Engineer: The target is a Bc2l-C N-terminal domain-containing protein from Pseudomonadota.

Target sequence: MATVFASIDPHALPLQTSSQNYVDIPGLALNISEFSNSPGLTALITLNVPAPYASGNNFPGGNFIITTNLGEQLAFGVFTYSNKSPEAYGRMPLTLIAGYSLASNVSIIKAQWSNIRGSTVHIDSYAAISAVIQNGNLV

Starting nanobody, numbered sequentially like the target: QVQLQESGGGLVQPGGSLRLSCAASGSISSIDYAGWYRQAPGKQREPVAISLGGGDTNYAEPVKGRFTISRDNAQNKVYLQMNSLKPEDTAVYYCWLYDSDTAEKSWGQGTQVTVSS

Analyst: All structures and binding effects here come from a prediction model, so they are presumably fair guesses, but none is a measurement.

Engineer: What does D56→R/D101→L do? Binder D56 lies against target Q16 and T17 and hydrogen-bonds to the S18 backbone, while binder D101 grazes target I108 and K110.

Analyst: It scores far below the starting sequence, and the model cannot place it reliably. Removing both negative charges may disrupt polar pairings, but neither mutation can be singled out.

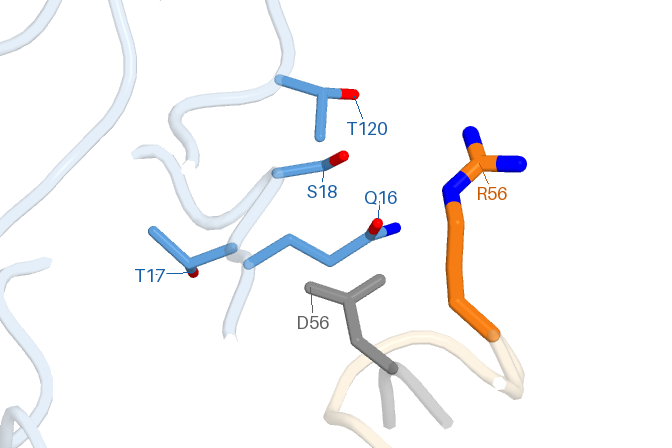
D56→R near target Q16, T17 and S18, with the old side chain gray, the new one orange and target residues blue. The close-ups each come from a single predicted structure, whose polar contacts are dashed; the text counts only contacts that most of the models share.

Engineer: And Y33→F/L52→T? Y33 in CDR1 rests on target D24 and P26 and hydrogen-bonds to the D24 backbone. L52 in CDR2 covers target L15 and Q16.

Analyst: The pair is predicted to destabilize the complex greatly, leaving no dependable pose. Losing either the hydroxyl or the leucine's nonpolar bulk could be responsible.

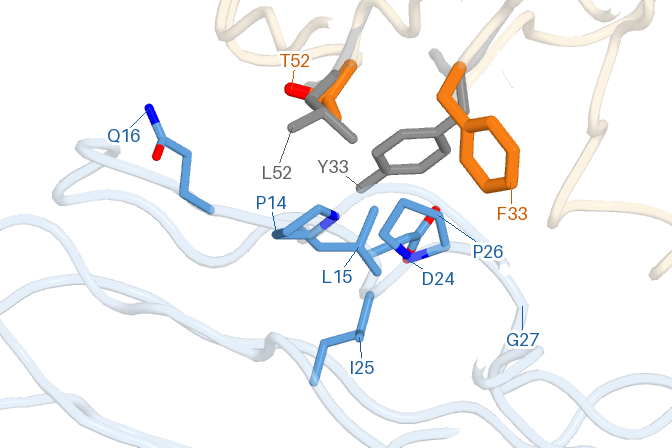
Y33→F/L52→T near target L15, Q16, D24 and P26.

Engineer: What about Y33→R alone, replacing that ring beside target D24 and P26?

Analyst: By the model, it is far less likely to bind, and its placement is uncertain. Arginine could complement D24's charge, but probably cannot replace a flat ring against proline.

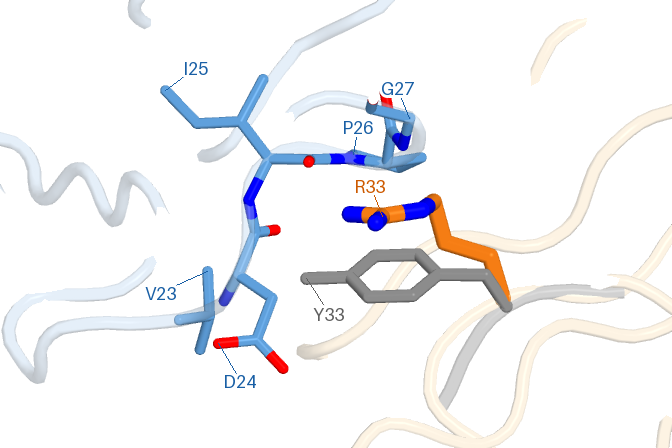
Y33→R laid onto the parent's pose, near target D24 and P26.

Engineer: T102→V is in CDR3, where the threonine's backbone hydrogen-bonds to target N31.

Analyst: This design scores above the start and becomes the parent sequence. V102 only brushes target I108, and binder D56 loses touch with target T17. Valine may suit the nonpolar neighbor, though so faint a contact explains little.

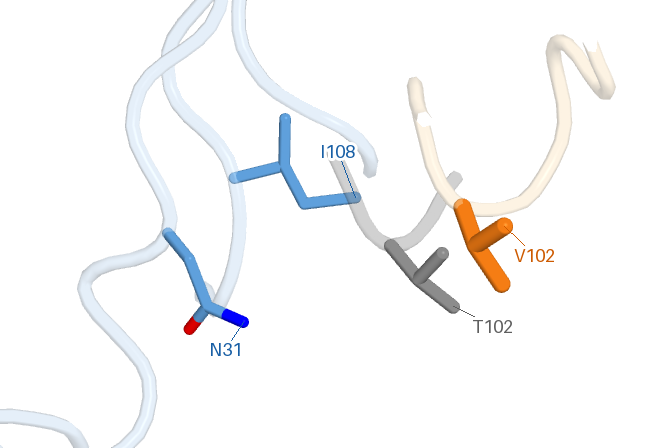
T102→V near target N31 and I108.

Engineer: How does L52→M fare, where leucine meets target L15 and Q16?

Analyst: It is predicted to stabilize the complex and is carried forward. M52 rests on L15, and binder D56 regains target T17. The flexible, unbranched chain may settle more easily here.

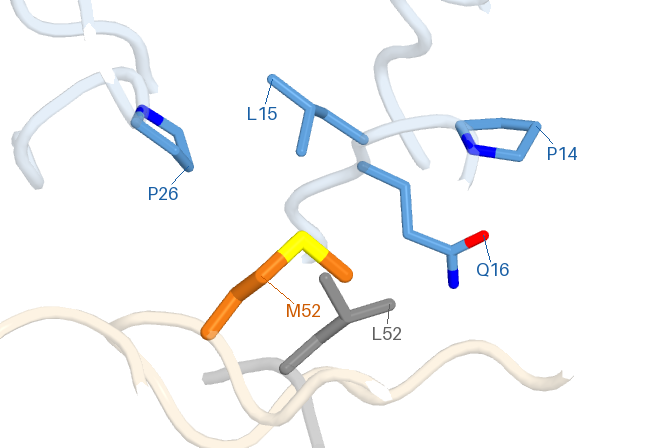
L52→M near target L15 and Q16.

Engineer: Take M52→L/G54→E. M52 touches target L15, and G54 just reaches target V23.

Analyst: The design falls far below the parent sequence, with no trustworthy pose. It differs from the earlier T102→V design only by E54, so glutamate is the main suspect. It may crowd V23 or strain a turn that needs glycine.

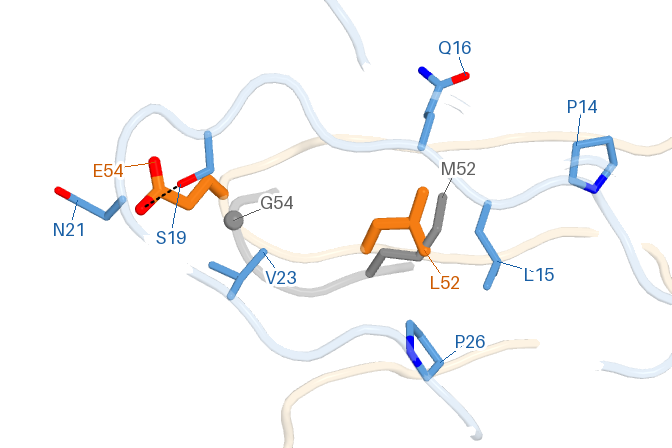
M52→L/G54→E near target L15, Q16 and V23.

Engineer: Y98→S changes a CDR3 tyrosine lying against target G27.

Analyst: The model finds binding much less likely. S98 makes no lasting contact, and hydrogen bonds disappear between binder S100 and target D24 and between the binder's V102 backbone and target N31. The ring probably supports the surrounding loop.

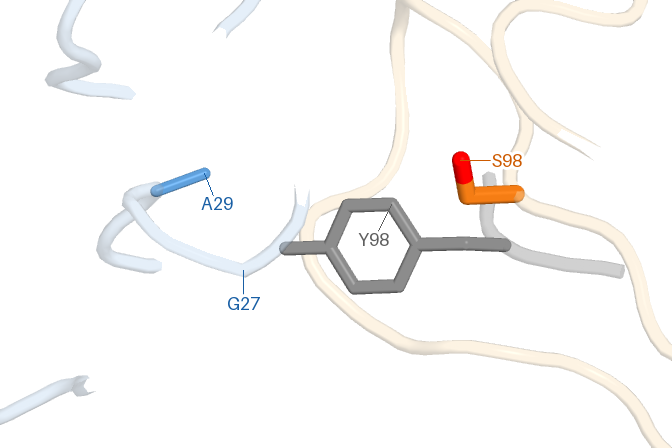
Y98→S near target G27 and A29.

Engineer: What of Y33→M/D56→S? Y33 spans target D24, I25 and P26, and D56 touches target Q16 and T17. They hydrogen-bond to D24 and S18, respectively.

Analyst: A large destabilization is predicted. M33 keeps only P26, and S56 scarcely reaches Q16. Both sites lose hydrogen bonds, so either could account for it.

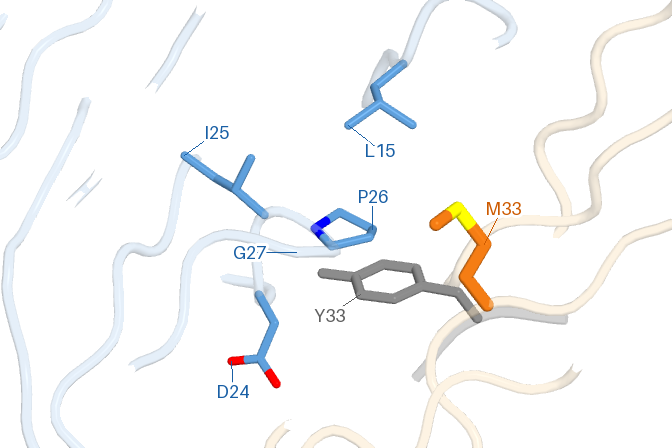
Y33→M near target D24, I25 and P26.

Engineer: Y98→L puts a leucine where the ring meets target G27.

Analyst: That scores far below the parent sequence, and no convincing pose emerges. Together with the serine result, this suggests the site needs tyrosine's shape or hydroxyl, beyond simple hydrophobicity.

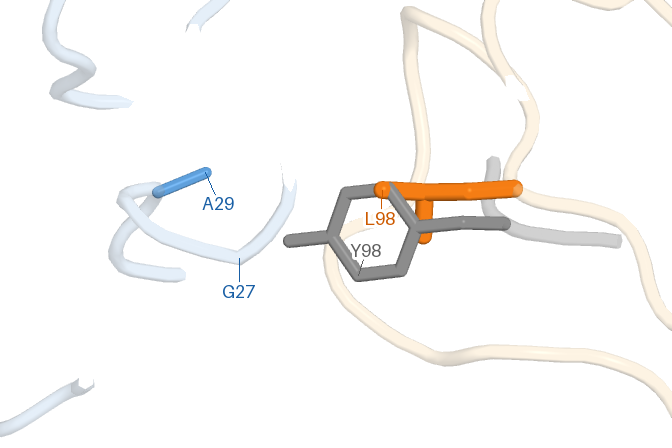
Y98→L near target G27 and A29.

Engineer: And N58→F in CDR2? The asparagine hydrogen-bonds to the backbone of target P14.

Analyst: It is much less likely to bind, by the model. F58 skims target Q16. Binder Y37 and W96 reach the target's H11–A12 stretch, but binder I50 leaves target L13 and D56 slips off Q16. A bulky ring unable to make that hydrogen bond seems to shift the binder.

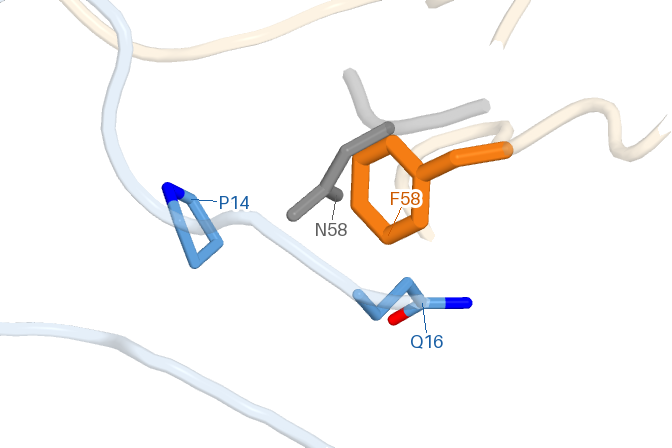
N58→F near target P14 and Q16.

Engineer: D32→N is in CDR1, where the aspartate sits against another negative charge, target D24.

Analyst: The mutation is predicted to stabilize the complex, giving a new parent sequence. N32 hydrogen-bonds to D24, so a neutral amide plausibly turns repulsion into attraction. Binder Y98 gains target P26 and binder S100 leans on D24, although binder D101 now brings its own negative charge near D24.

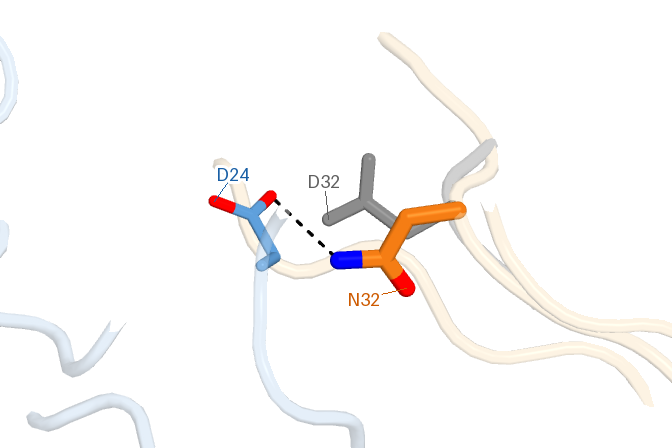
D32→N near target D24.

Engineer: How about N58→Y/V102→Y? N58 bonds to the target's P14 backbone, and V102's backbone bonds to target N31.

Analyst: It scores far below the parent sequence and cannot be positioned with confidence. A ring at 58 may again be disruptive, but Y102 could also contribute.

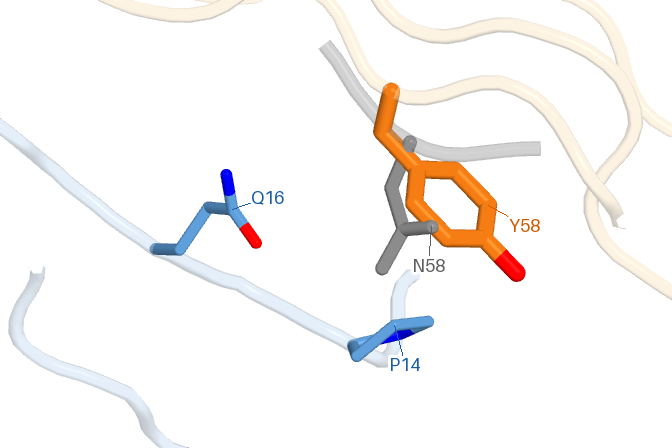
N58→Y near target P14 and Q16.

Engineer: E104→K reverses the charge of a CDR3 residue with no persistent target contact.

Analyst: It scores about level with the parent sequence, which stays. K104 also stays clear of the target, probably why the charge matters little.

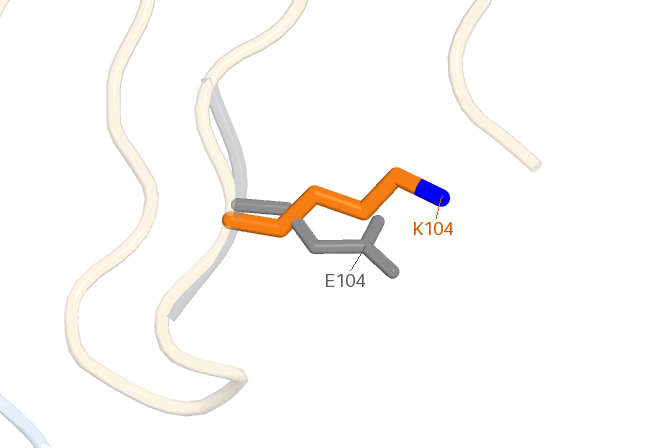
E104→K, with no target residue close enough to draw.

Engineer: Consider Y59→F/A103→P. Y59 lightly touches target L13, and A103 rests on target A29.

Analyst: By the model, this pair is less likely to bind. F59 still grazes L13, while P103 meets target N31 and I108. Binder Y98 gains a hydrogen bond to the target's G27 backbone, but those from binder D56 to target Q16 and binder V102 to target N31 vanish. Proline may reshape CDR3, though its effect is not isolated.

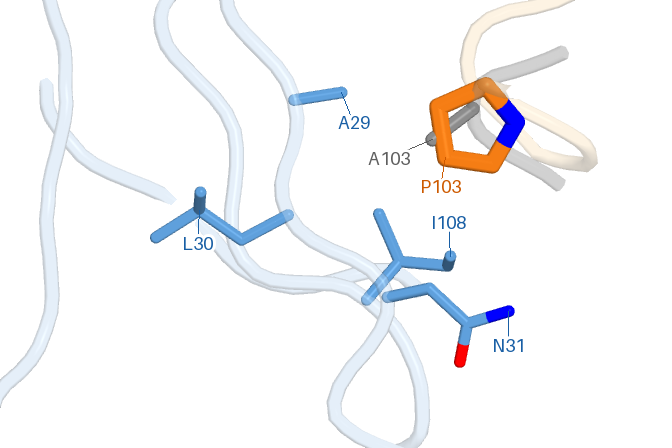
A103→P near target A29, N31 and I108.

Engineer: What does Y33→V/N58→Y give? Here Y33 lies on target P26, and N58 bonds to the target's P14 backbone.

Analyst: The complex is predicted to be strongly destabilized. V33 keeps P26, and Y58 touches P14 without the hydrogen bond. Despite new contacts elsewhere, binder P47 and I50 both leave target L13. This resembles the shift with F58, although V33 may share responsibility.

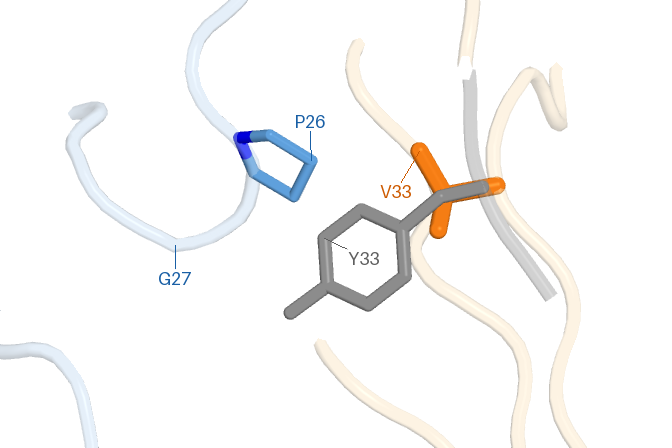
Y33→V near target P26 and G27.

Engineer: M52→F puts a ring where methionine now touches target L15 and Q16.

Analyst: It scores far below the parent sequence. F52 keeps both neighbors and binder P47 gains target A12, but binder D56 loses its hydrogen bond and packing with Q16. The ring may displace D56 in this setting.

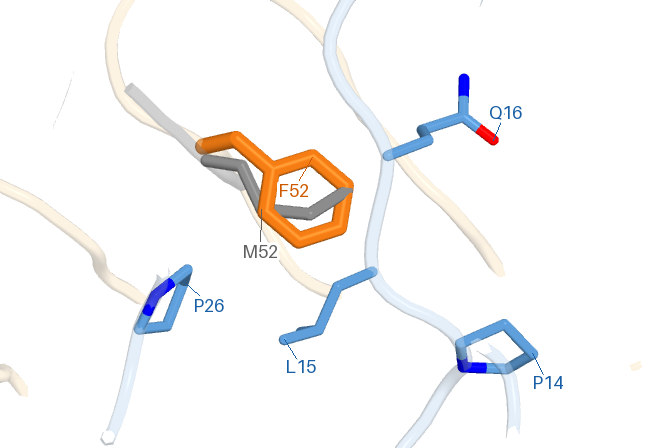
M52→F near target L15 and Q16.

Engineer: And S30→D/M52→F? S30 in CDR1 has no regular target contact, and M52 again starts against target L15 and Q16.

Analyst: This design is far more likely to bind, by the model, and becomes the parent sequence. F52 covers the same residues. Binder N32 gains target V23, Y33 hydrogen-bonds to target W113, and P47 reaches target A12. Binder D56 gives up its packing and its bond to target S18, but retains the Q16 hydrogen bond.

Since F52 alone fared poorly, D30 makes the difference in this background. It has no steady target contact itself, so the reason is unclear; it may reposition CDR1.

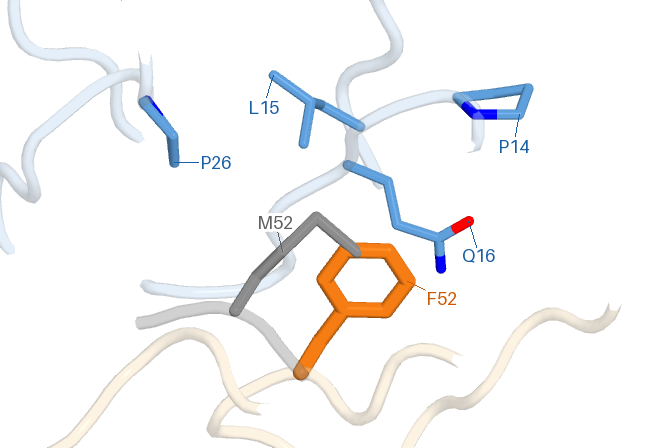
M52→F near target P14, L15, Q16 and P26.

Engineer: What happens with F52→L, replacing the ring against target L15 and Q16 while keeping D30?

Analyst: A large destabilization is predicted. L52 touches both, and binder D56 and N58 recover hydrogen bonds to the target backbone. However, the N32–V23, Y33–W113 and D56–Q16 contacts from binder to target disappear. D30 and F52 apparently work together.

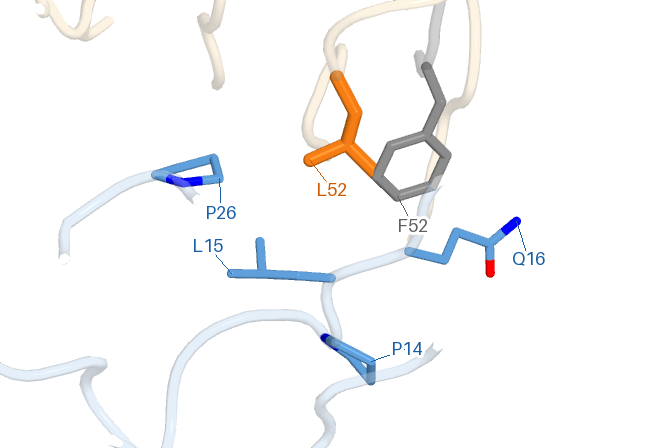
F52→L near target L15 and Q16.

Engineer: Which design is best overall?

Analyst: The one carrying S30→D/D32→N/L52→F/T102→V. It scores far above the start, with a confidently predicted interface.

Final sequence: QVQLQESGGGLVQPGGSLRLSCAASGSISDINYAGWYRQAPGKQREPVAISFGGGDTNYAEPVKGRFTISRDNAQNKVYLQMNSLKPEDTAVYYCWLYDSDVAEKSWGQGTQVTVSS

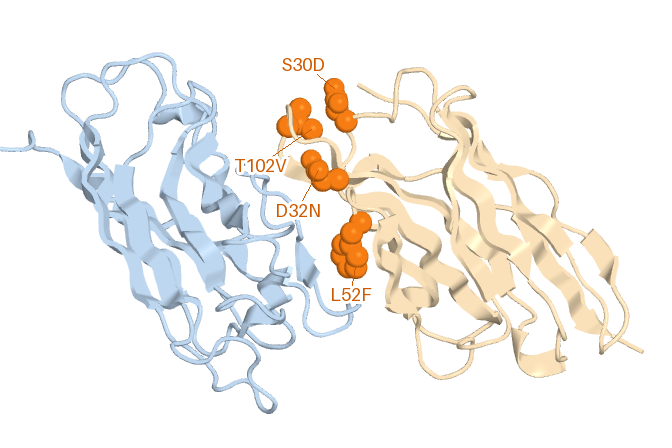
The final complex, with the target pale blue, the binder pale orange and side chains that differ from the start as orange spheres.

Engineer: What does this target want from a binder?

Analyst: The predictions favor tyrosines at binder positions 33 and 98, whose rings cover target D24 and P26 and whose hydroxyls can form hydrogen bonds. Beside the acidic D24, they prefer neutral asparagine to aspartate at binder 32.

They also favor nonpolar cover for the target's H11–Q16 stretch, supplied by binder P47, I50 and residue 52. Phenylalanine is best there when paired with D30; without it, methionine does better. Binder D56 hydrogen-bonds to target Q16, A103 lies against target I108, and valine is preferred to threonine at 102.

The changes to avoid are replacing either tyrosine, placing a ring at binder 58 and, on less direct evidence, putting glutamate at 54.